# Side-chain replacements in a minibinder against a NIPSNAP domain-containing protein

The target was a NIPSNAP domain-containing protein.

Target sequence: MITIHLRYTIDPEQLDVFEDYARRWMGLVERFGGEHHGYFLPEESDNDEAFALFTFPSLAEYERYRRAAESDDDCAAAYRLARDTGCIRRYERRFQRPLFPRSSASRRSLAGAEADRGQLD

Starting minibinder: SGMSPRSRRNRQSMLNLLQRMLGFLKRNGYPPEAIRALEELIERVKRGEVNAKQAFDALLAIMEMGR

Here is the predicted structure of the unmutated complex.
């Protein structure tokens, strides 16, 4: 099993937009064979961090989900929601267990780019 | 209470996640000390002793006990 955890920095003026994004992704991850454990949401406007946790049976199944999501209309709509509103200012994605992609340190070396295209969950 | 409706809803969302994770850890054979630590974290969240960042960081540390 592989568990993915995400840390988001969000626009505190757009918490309701981020909640919509989160609800979409809880359903979408489940549709693609993951188990979404939910989100920790900011409680007040002075807290701009949110967190998510979900699990796939393997890294291979997670990667298959990522590729399938690239052509899925509902995933595209969720990506557009975040991109067009700017509700997510940045994020980090990390894996619980050694990964076929390298550790978060390796991803940080690549991620001078937010060019992971806001692909989340 | 003096909690806002949003804060109450968000605390409940944290508790829902942590309860699901408790079931997940049990299903996946995590050691008893990880289970106890998560049960304690749940109680701290119920008492309002931790915010979302603190709870998430604690959850990740608990999950490291299973490695």
């Amino acid at each position: 099993m592989i568990t993915i955890h995400l840390r988001y920095t969000i626009d505190p003026e757009q918490l309701d937009v981020f909640e919509d994004y989160a609800r979409r992704w809880m359903g979408l991850v489940e549709r693609f064979g993951g188990e979404h454990h939910g989100y920790f949401l900011p409680e007040e406007s002075d807290n701009d961090e949110a967190f998510a946790l979900f699990t796939f049976p393997s890294l291979a199944e997670y990667e298959r989900y990522r590729r399938a999501a690239e052509s899925d209309d509902d995933c595209a709509a969720a990506y557009r929601l975040a991109r067009d509103t700017g509700c997510i200012r940045r994020y980090e994605r990390r894996f619980q267990r050694p990964l076929f992609p390298r550790s978060s340190a390796s991803r940080r070396s690549l991620a001078g780019a937010e060019a992971d295209r806001g692909q989340l969950d | 209470s003096g909690m806002s409706p949003r804060s109450r809803r968000n605390r409940q969302s944290m508790l829902n996640l942590l309860q699901r994770m408790l079931g997940f850890l049990k299903r996946n054979g995590y050691p008893p000390e990880a289970i106890r630590a998560l049960e304690e974290l749940i109680e701290r969240v119920k008492r309002g002793e931790v915010n979302a960042k603190q709870a998430f960081d604690a959850l990740l540390a608990i999950m490291e006990m299973g490695r």

All the structures and binding effects described here were predicted by computation, and none was measured.

## The first helix

We begin with R9->H, which left predicted affinity essentially unchanged. In the binder's first helix, R9 had only grazed target E19, whereas histidine lay against that glutamate and hydrogen-bonded to it. The new bond brought no evident advantage, and the starting design remained the parent sequence.

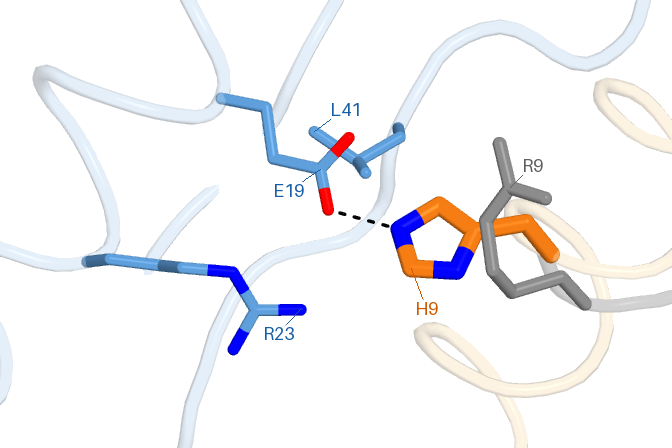
R9->H beside target E19, R23 and L41, with the old side chain in gray, the new one in orange and target residues in blue. In every panel, a dashed line is a polar contact in that particular model; a bond that most other predictions lack is treated as absent in the text.

With L18->F, predicted affinity was far lower. Binder L18 had rested against target F40, and the variant could not be placed on the target with confidence. Phenylalanine is also hydrophobic, so the likely problem was fit: a rigid ring needs more room than a leucine.

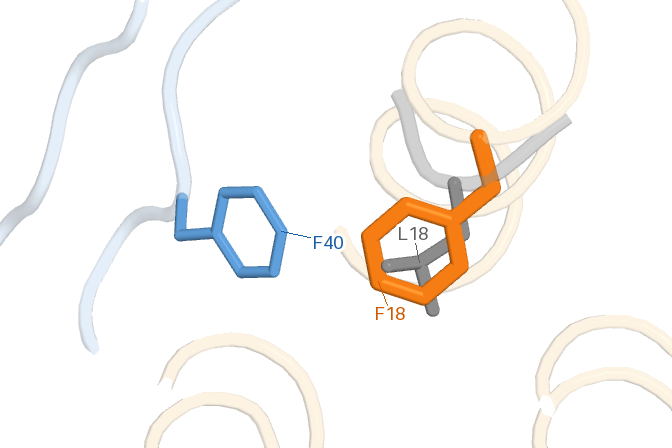
L18->F next to target F40.

The F24->Y variant was predicted to bind much more weakly. Farther along the same helix, F24 had nestled among target M1, E35, H37 and T55, but no reliable complex emerged with tyrosine. The only addition was a hydroxyl, which suggests that the site lacked either the space or a hydrogen-bond partner for it.

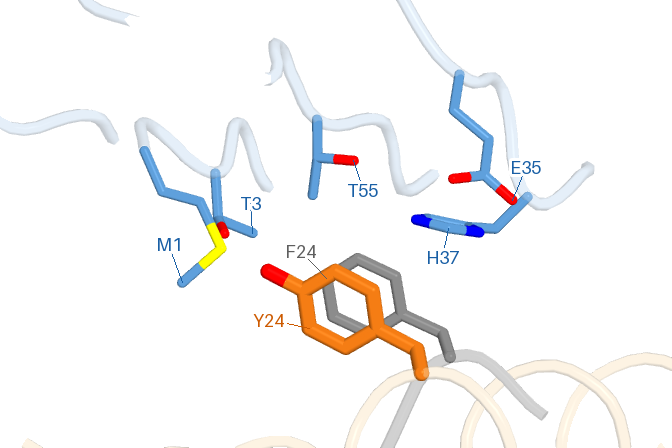
F24->Y among target M1, T3, E35, H37 and T55.

R6->E + R20->A + R67->S ranked far lower. Binder R20 had hydrogen-bonded to the backbone of target H37, while R6 and the terminal R67 merely brushed target L15 and Q96, respectively. The variant's position was uncertain. Losing that bond, or so much positive charge near an acidic surface, could have been responsible.

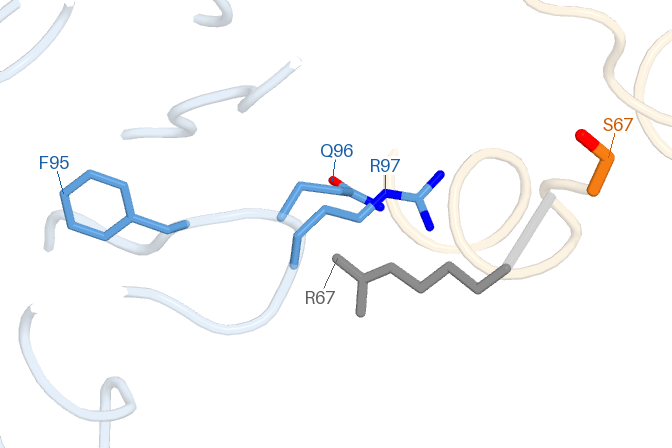
R67->S near target F95, Q96 and R97, with the variant overlaid on the parent's pose.

## The third helix and the target's sheet

For A52->M + F56->M + L60->Q, the modelled interface deteriorated sharply. In the binder's third helix, A52 had touched target F40, L60 had met target H5, and F56 had spread across target H5, R7, F40, F51, A52 and L53. No dependable arrangement was found for the variant. Giving up a broad ring and making a leucine polar plausibly spoiled the packing on these strands, though no single replacement could be blamed.

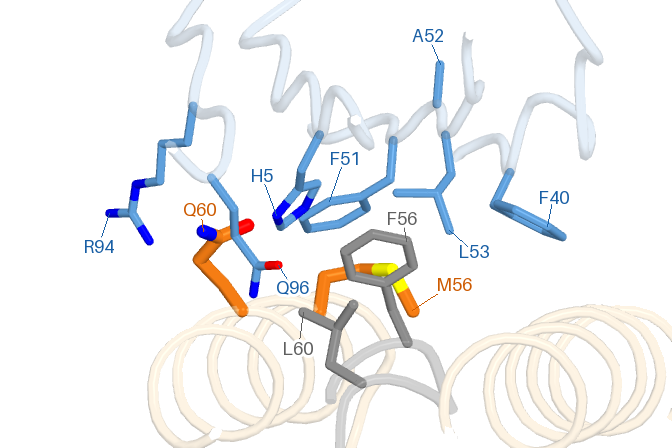
F56->M + L60->Q with target H5, F40, F51, L53 and Q96.

N51->R + A52->K + K53->N was predicted to bind more tightly, and it became the parent sequence. Where alanine had reached only target F40, binder K52 extended along F40, E43, E49 and F51. It hydrogen-bonded to the backbone of target E49, and its own backbone bonded to target E43.

Next door, binder K53 had held a positive charge close to target R7. Asparagine removed that pairing, kept the contact with target F51 and added a hydrogen bond to target E49. Binder R51, in the preceding loop, only skimmed target E43 and S45. Both fuller packing and less repulsion may have helped.

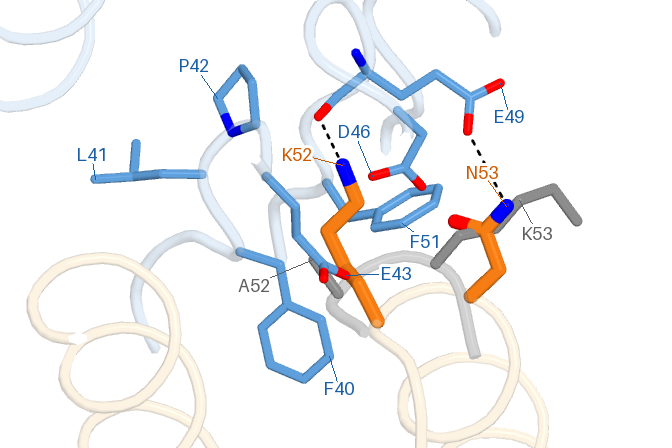
A52->K + K53->N beside target F40, E43, E49 and F51.

Against this new parent, M14->Y + N53->L + L60->F ranked far lower. Binder M14 had leaned on target F40, N53 had bonded to target E49, and L60 had touched target H5 while its backbone bonded to target Q96. The new contacts could not be established. Crowding by the rings and the loss of the asparagine's hydrogen bond were both possible causes.

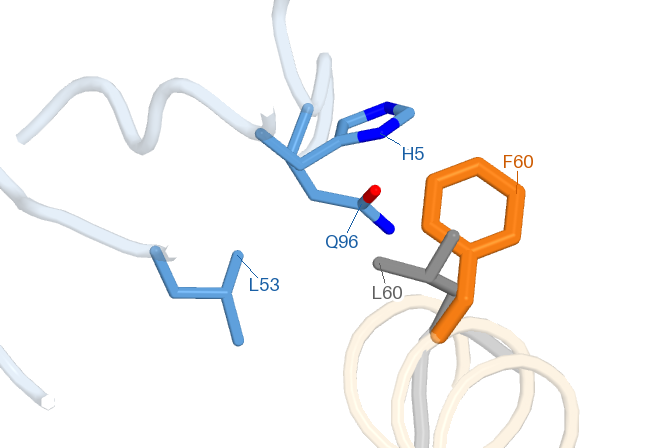
L60->F near target H5, L53 and Q96, superimposed on the parent's pose.

M14->F + R27->M + L60->F gave much lower predicted affinity. This variant also lacked a trustworthy placement, and methionine could not reproduce the salt bridge from binder R27 to target E35. It shared aromatic replacements at binder positions 14 and 60 with the previous variant, hinting that at least one of those sites disfavored a ring, although neither was tested alone.

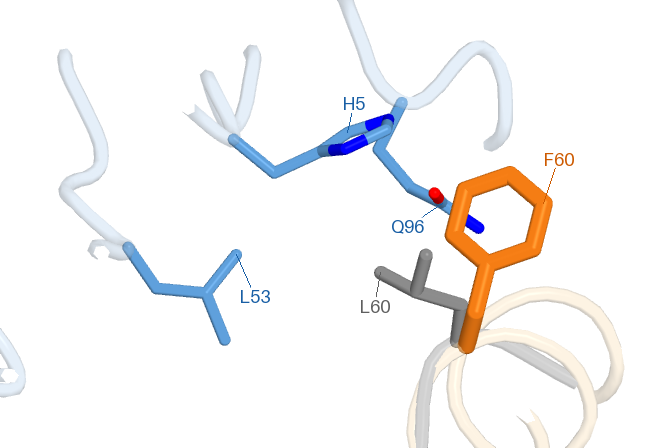
L60->F with target H5, L53 and Q96, shown in the parent's pose.

On its own, M63->R made the modelled interface deteriorate severely. Near the end of the third helix, M63 had lain against target T3 and Q96, and with arginine the binder found no convincing position. A longer, charged side chain was probably hard to accommodate where a nonpolar one had packed.

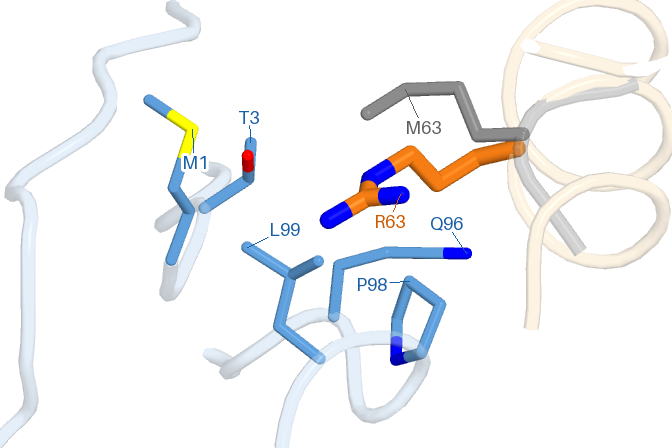
M63->R near target M1, T3 and Q96, laid over the parent's pose.

## The interface and its surroundings

R44->K ranked about level with the parent sequence and was not kept. This position in the binder's second helix made no lasting target contact with either side chain, and the charge stayed the same.

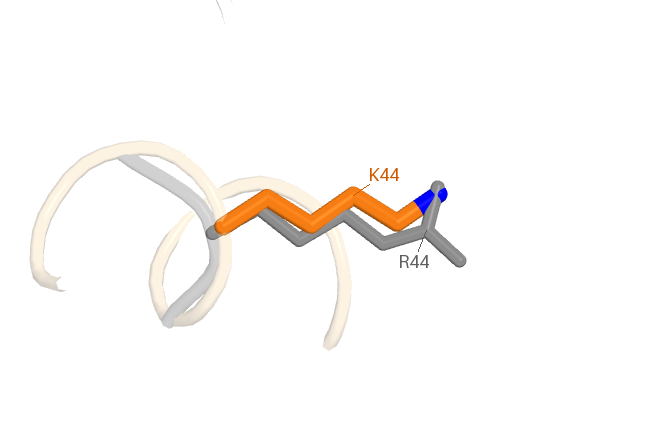
R44->K, with no target residue near enough to be drawn.

The combination R6->L + K52->L + E64->L was predicted to bind far more weakly. Binder R6 had contacted target L15, K52 had bonded to the backbone of target E49, and E64 had bonded to target Q96. No clear binding mode emerged. Leucine side chains cannot hydrogen-bond, so any extra hydrophobic contact may have failed to repay the lost polar interactions.

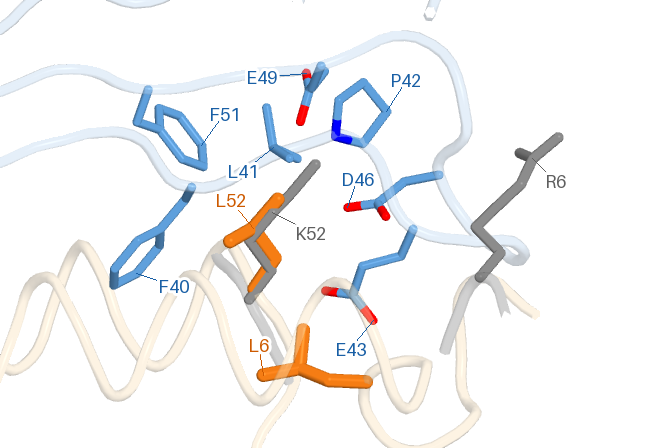
K52->L + R6->L on the parent's pose, with target F40, E43, E49 and F51.

With N28->D + A55->R + R67->E, predicted affinity was much lower. Binder N28 had scarcely reached target M1 and R67 had no regular partner, but the small A55 sat directly against target F40. The variant's geometry was unresolved. Arginine may have been too large for the alanine's space, although the added acidic residues could also have contributed.

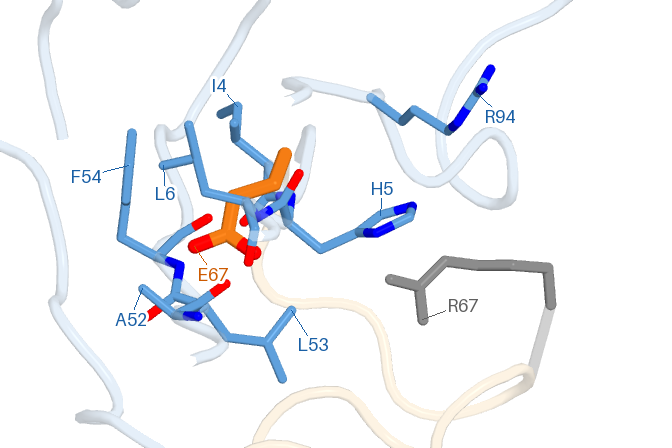
R67->E overlaid on the parent's pose, with target residues including H5, L53 and R94.

K52->Q ranked lower than the parent sequence. Glutamine still met target F40 and F51 and bonded to the backbones of target L41 and E43, but it gave up lysine's packing against E43 and E49 and the bond to the E49 backbone. Binder N10, S13 and R20 also lost packing contacts, while R6 gained salt bridges to target D16 and E19. This single replacement showed that lysine itself mattered, perhaps because its reach and charge suited the acidic neighborhood.

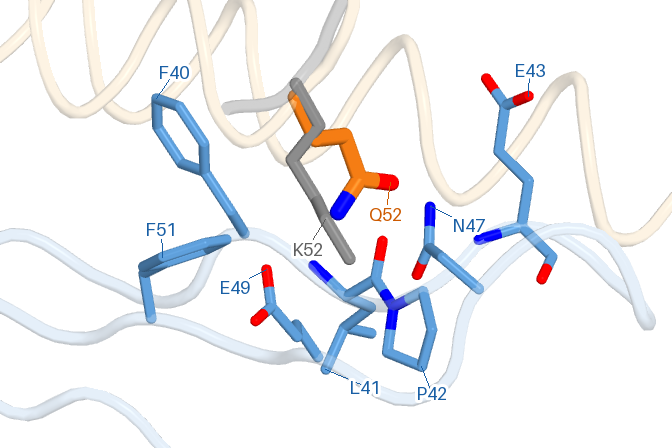
K52->Q among target F40, L41, E43, E49 and F51.

## The target's strand and loop around F40

For R9->Y + L17->Q + R20->E, the modelled interface deteriorated greatly. Binder R9 had formed a salt bridge with target E19, L17 had covered the target strand from H37 to F40, and R20 had touched H37 and bonded to its backbone. The complex could not be modelled reliably. A polar group at the well-packed position 17 and the loss of positive charge on either side were both plausible liabilities.

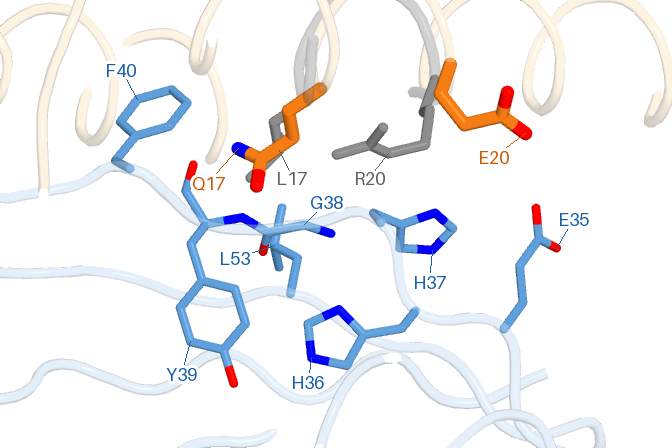
L17->Q + R20->E along target E35 to F40, superimposed on the parent's pose.

With N10->L, predicted affinity was higher, and the replacement joined the parent sequence. In the first helix, N10 had bonded to the backbone of target P42 and touched P42 and E43. Leucine instead settled against target L41 and E43. Elsewhere, binder K52 lost its backbone bond to target E43 and its packing against target E49, and N53 lost its bond to E49. Nonpolar contact with this target loop was apparently worth more than the hydrogen bonds surrendered.

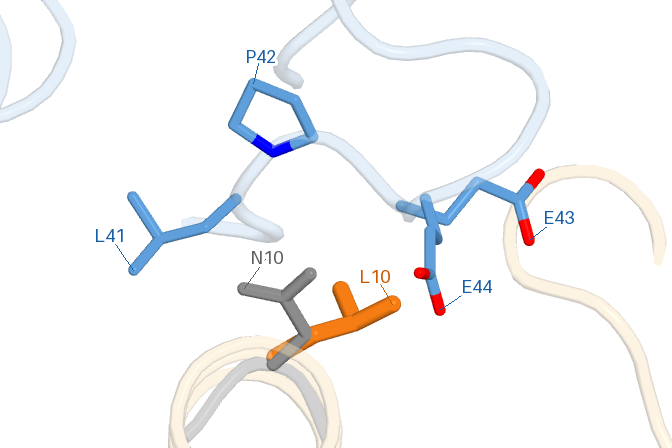
N10->L beside target L41, P42, E43 and E44.

R44->K, tried in this new background, made no appreciable difference to predicted affinity. Neither side chain engaged the target consistently. The backbone bond from binder L60 to target Q96 disappeared without evident cost, and the parent sequence kept R44.

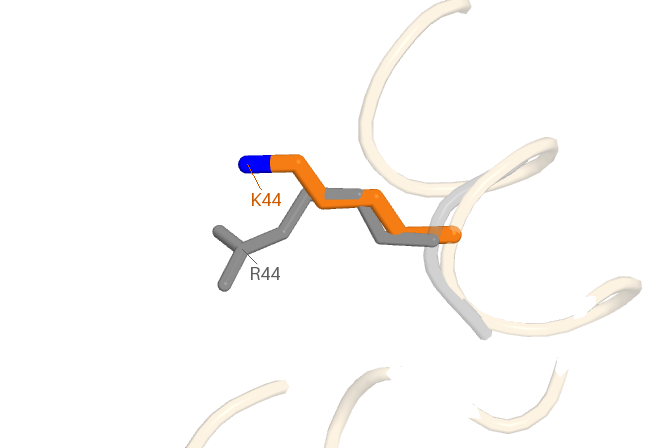
R44->K in the binder, with no target residue within drawing range.

L17->K + L18->S + F56->Y was predicted to bind much more weakly. All three original residues had touched target F40, with L17 also reaching target L53 and F56 reaching target H5 and F51. The variant had no credible docked structure. Bringing a charge and hydroxyl groups into this cluster probably undermined its hydrophobic packing, but the individual effects could not be separated.

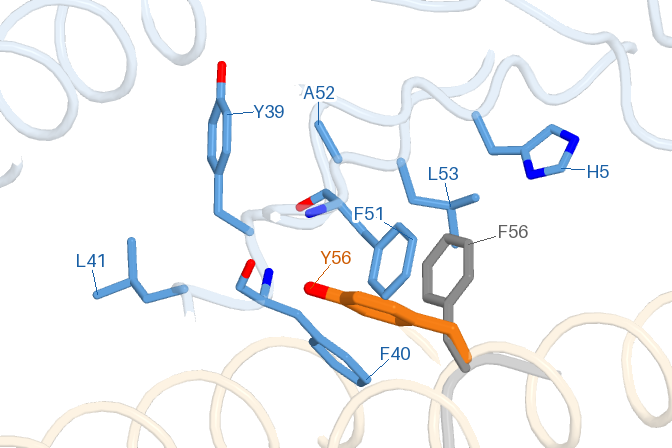
F56->Y near target H5, F40, F51 and L53, placed in the parent's pose.

M21->Y + R51->K + F56->W ranked higher, and all three replacements were kept. Binder Y21 lay against target H37 and L53, as methionine had, and W56 retained phenylalanine's partners, target H5, F40 and F51. Binder R51 had made a salt bridge to target E43 and a hydrogen bond to target S45, whereas K51 had no persistent contact.

Elsewhere, binder R20 gained a salt bridge to target E30 and M63 reached target L53, while N53 left target F51 and L60 lost its backbone bond to target Q96. The larger rings may have covered the same surface more fully, but the contacts did not reveal which replacement drove the gain.

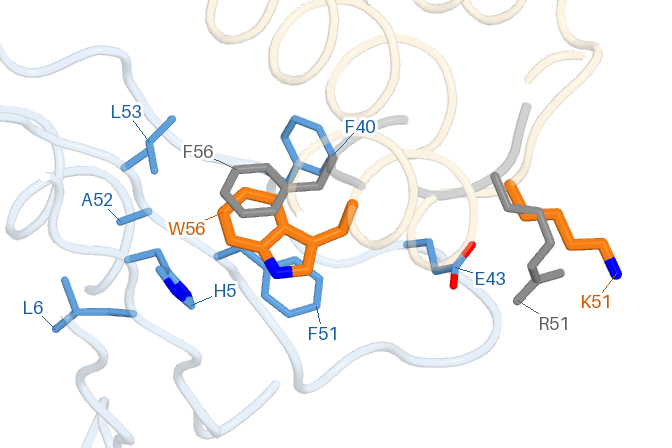
F56->W + R51->K with target H5, F40, E43, F51 and L53.

## The interface as a whole

That variant was the best overall, with a confidently modelled interface and far higher predicted affinity than the starting design. It carried N10->L + M21->Y + N51->K + A52->K + K53->N + F56->W.

Final sequence: SGMSPRSRRLRQSMLNLLQRYLGFLKRNGYPPEAIRALEELIERVKRGEVKKNQAWDALLAIMEMGR

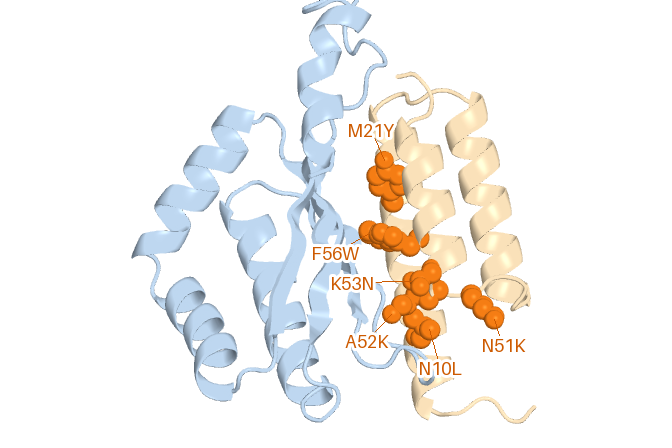
The whole final complex, with the target in pale blue, the binder in pale orange and side chains that differ from the start as orange spheres.

So what did this target want from a binder? The predictions favored closely fitted nonpolar side chains around target F40, supplied by binder M14, L17, L18, a small A55 and an aromatic residue at 56. Binder Y21, F24, L60 and M63 extended that packing across the target's strands, with Y21 and W56 supported only as part of a combination. At the target's L41 to E43 loop, binder position 10 did better with leucine than with asparagine.

Around this core, the predictions favored lysine at binder position 52, accompanied by a neutral residue at 53, where lysine had approached target R7. The best model also paired binder R9, R20 and R27 with target E19, E30 and E35, respectively.

The clearest things to avoid, judging from single replacements, were phenylalanine at binder position 18, tyrosine at 24, arginine at 63 and, less severely, glutamine at 52. Combined replacements cast doubt on rings at 14 and 60, polar or charged residues in the nonpolar core, and removal of the first helix's arginines. The predictions accepted extra bulk only at particular sites, and an added hydrogen bond did not by itself ensure higher predicted affinity.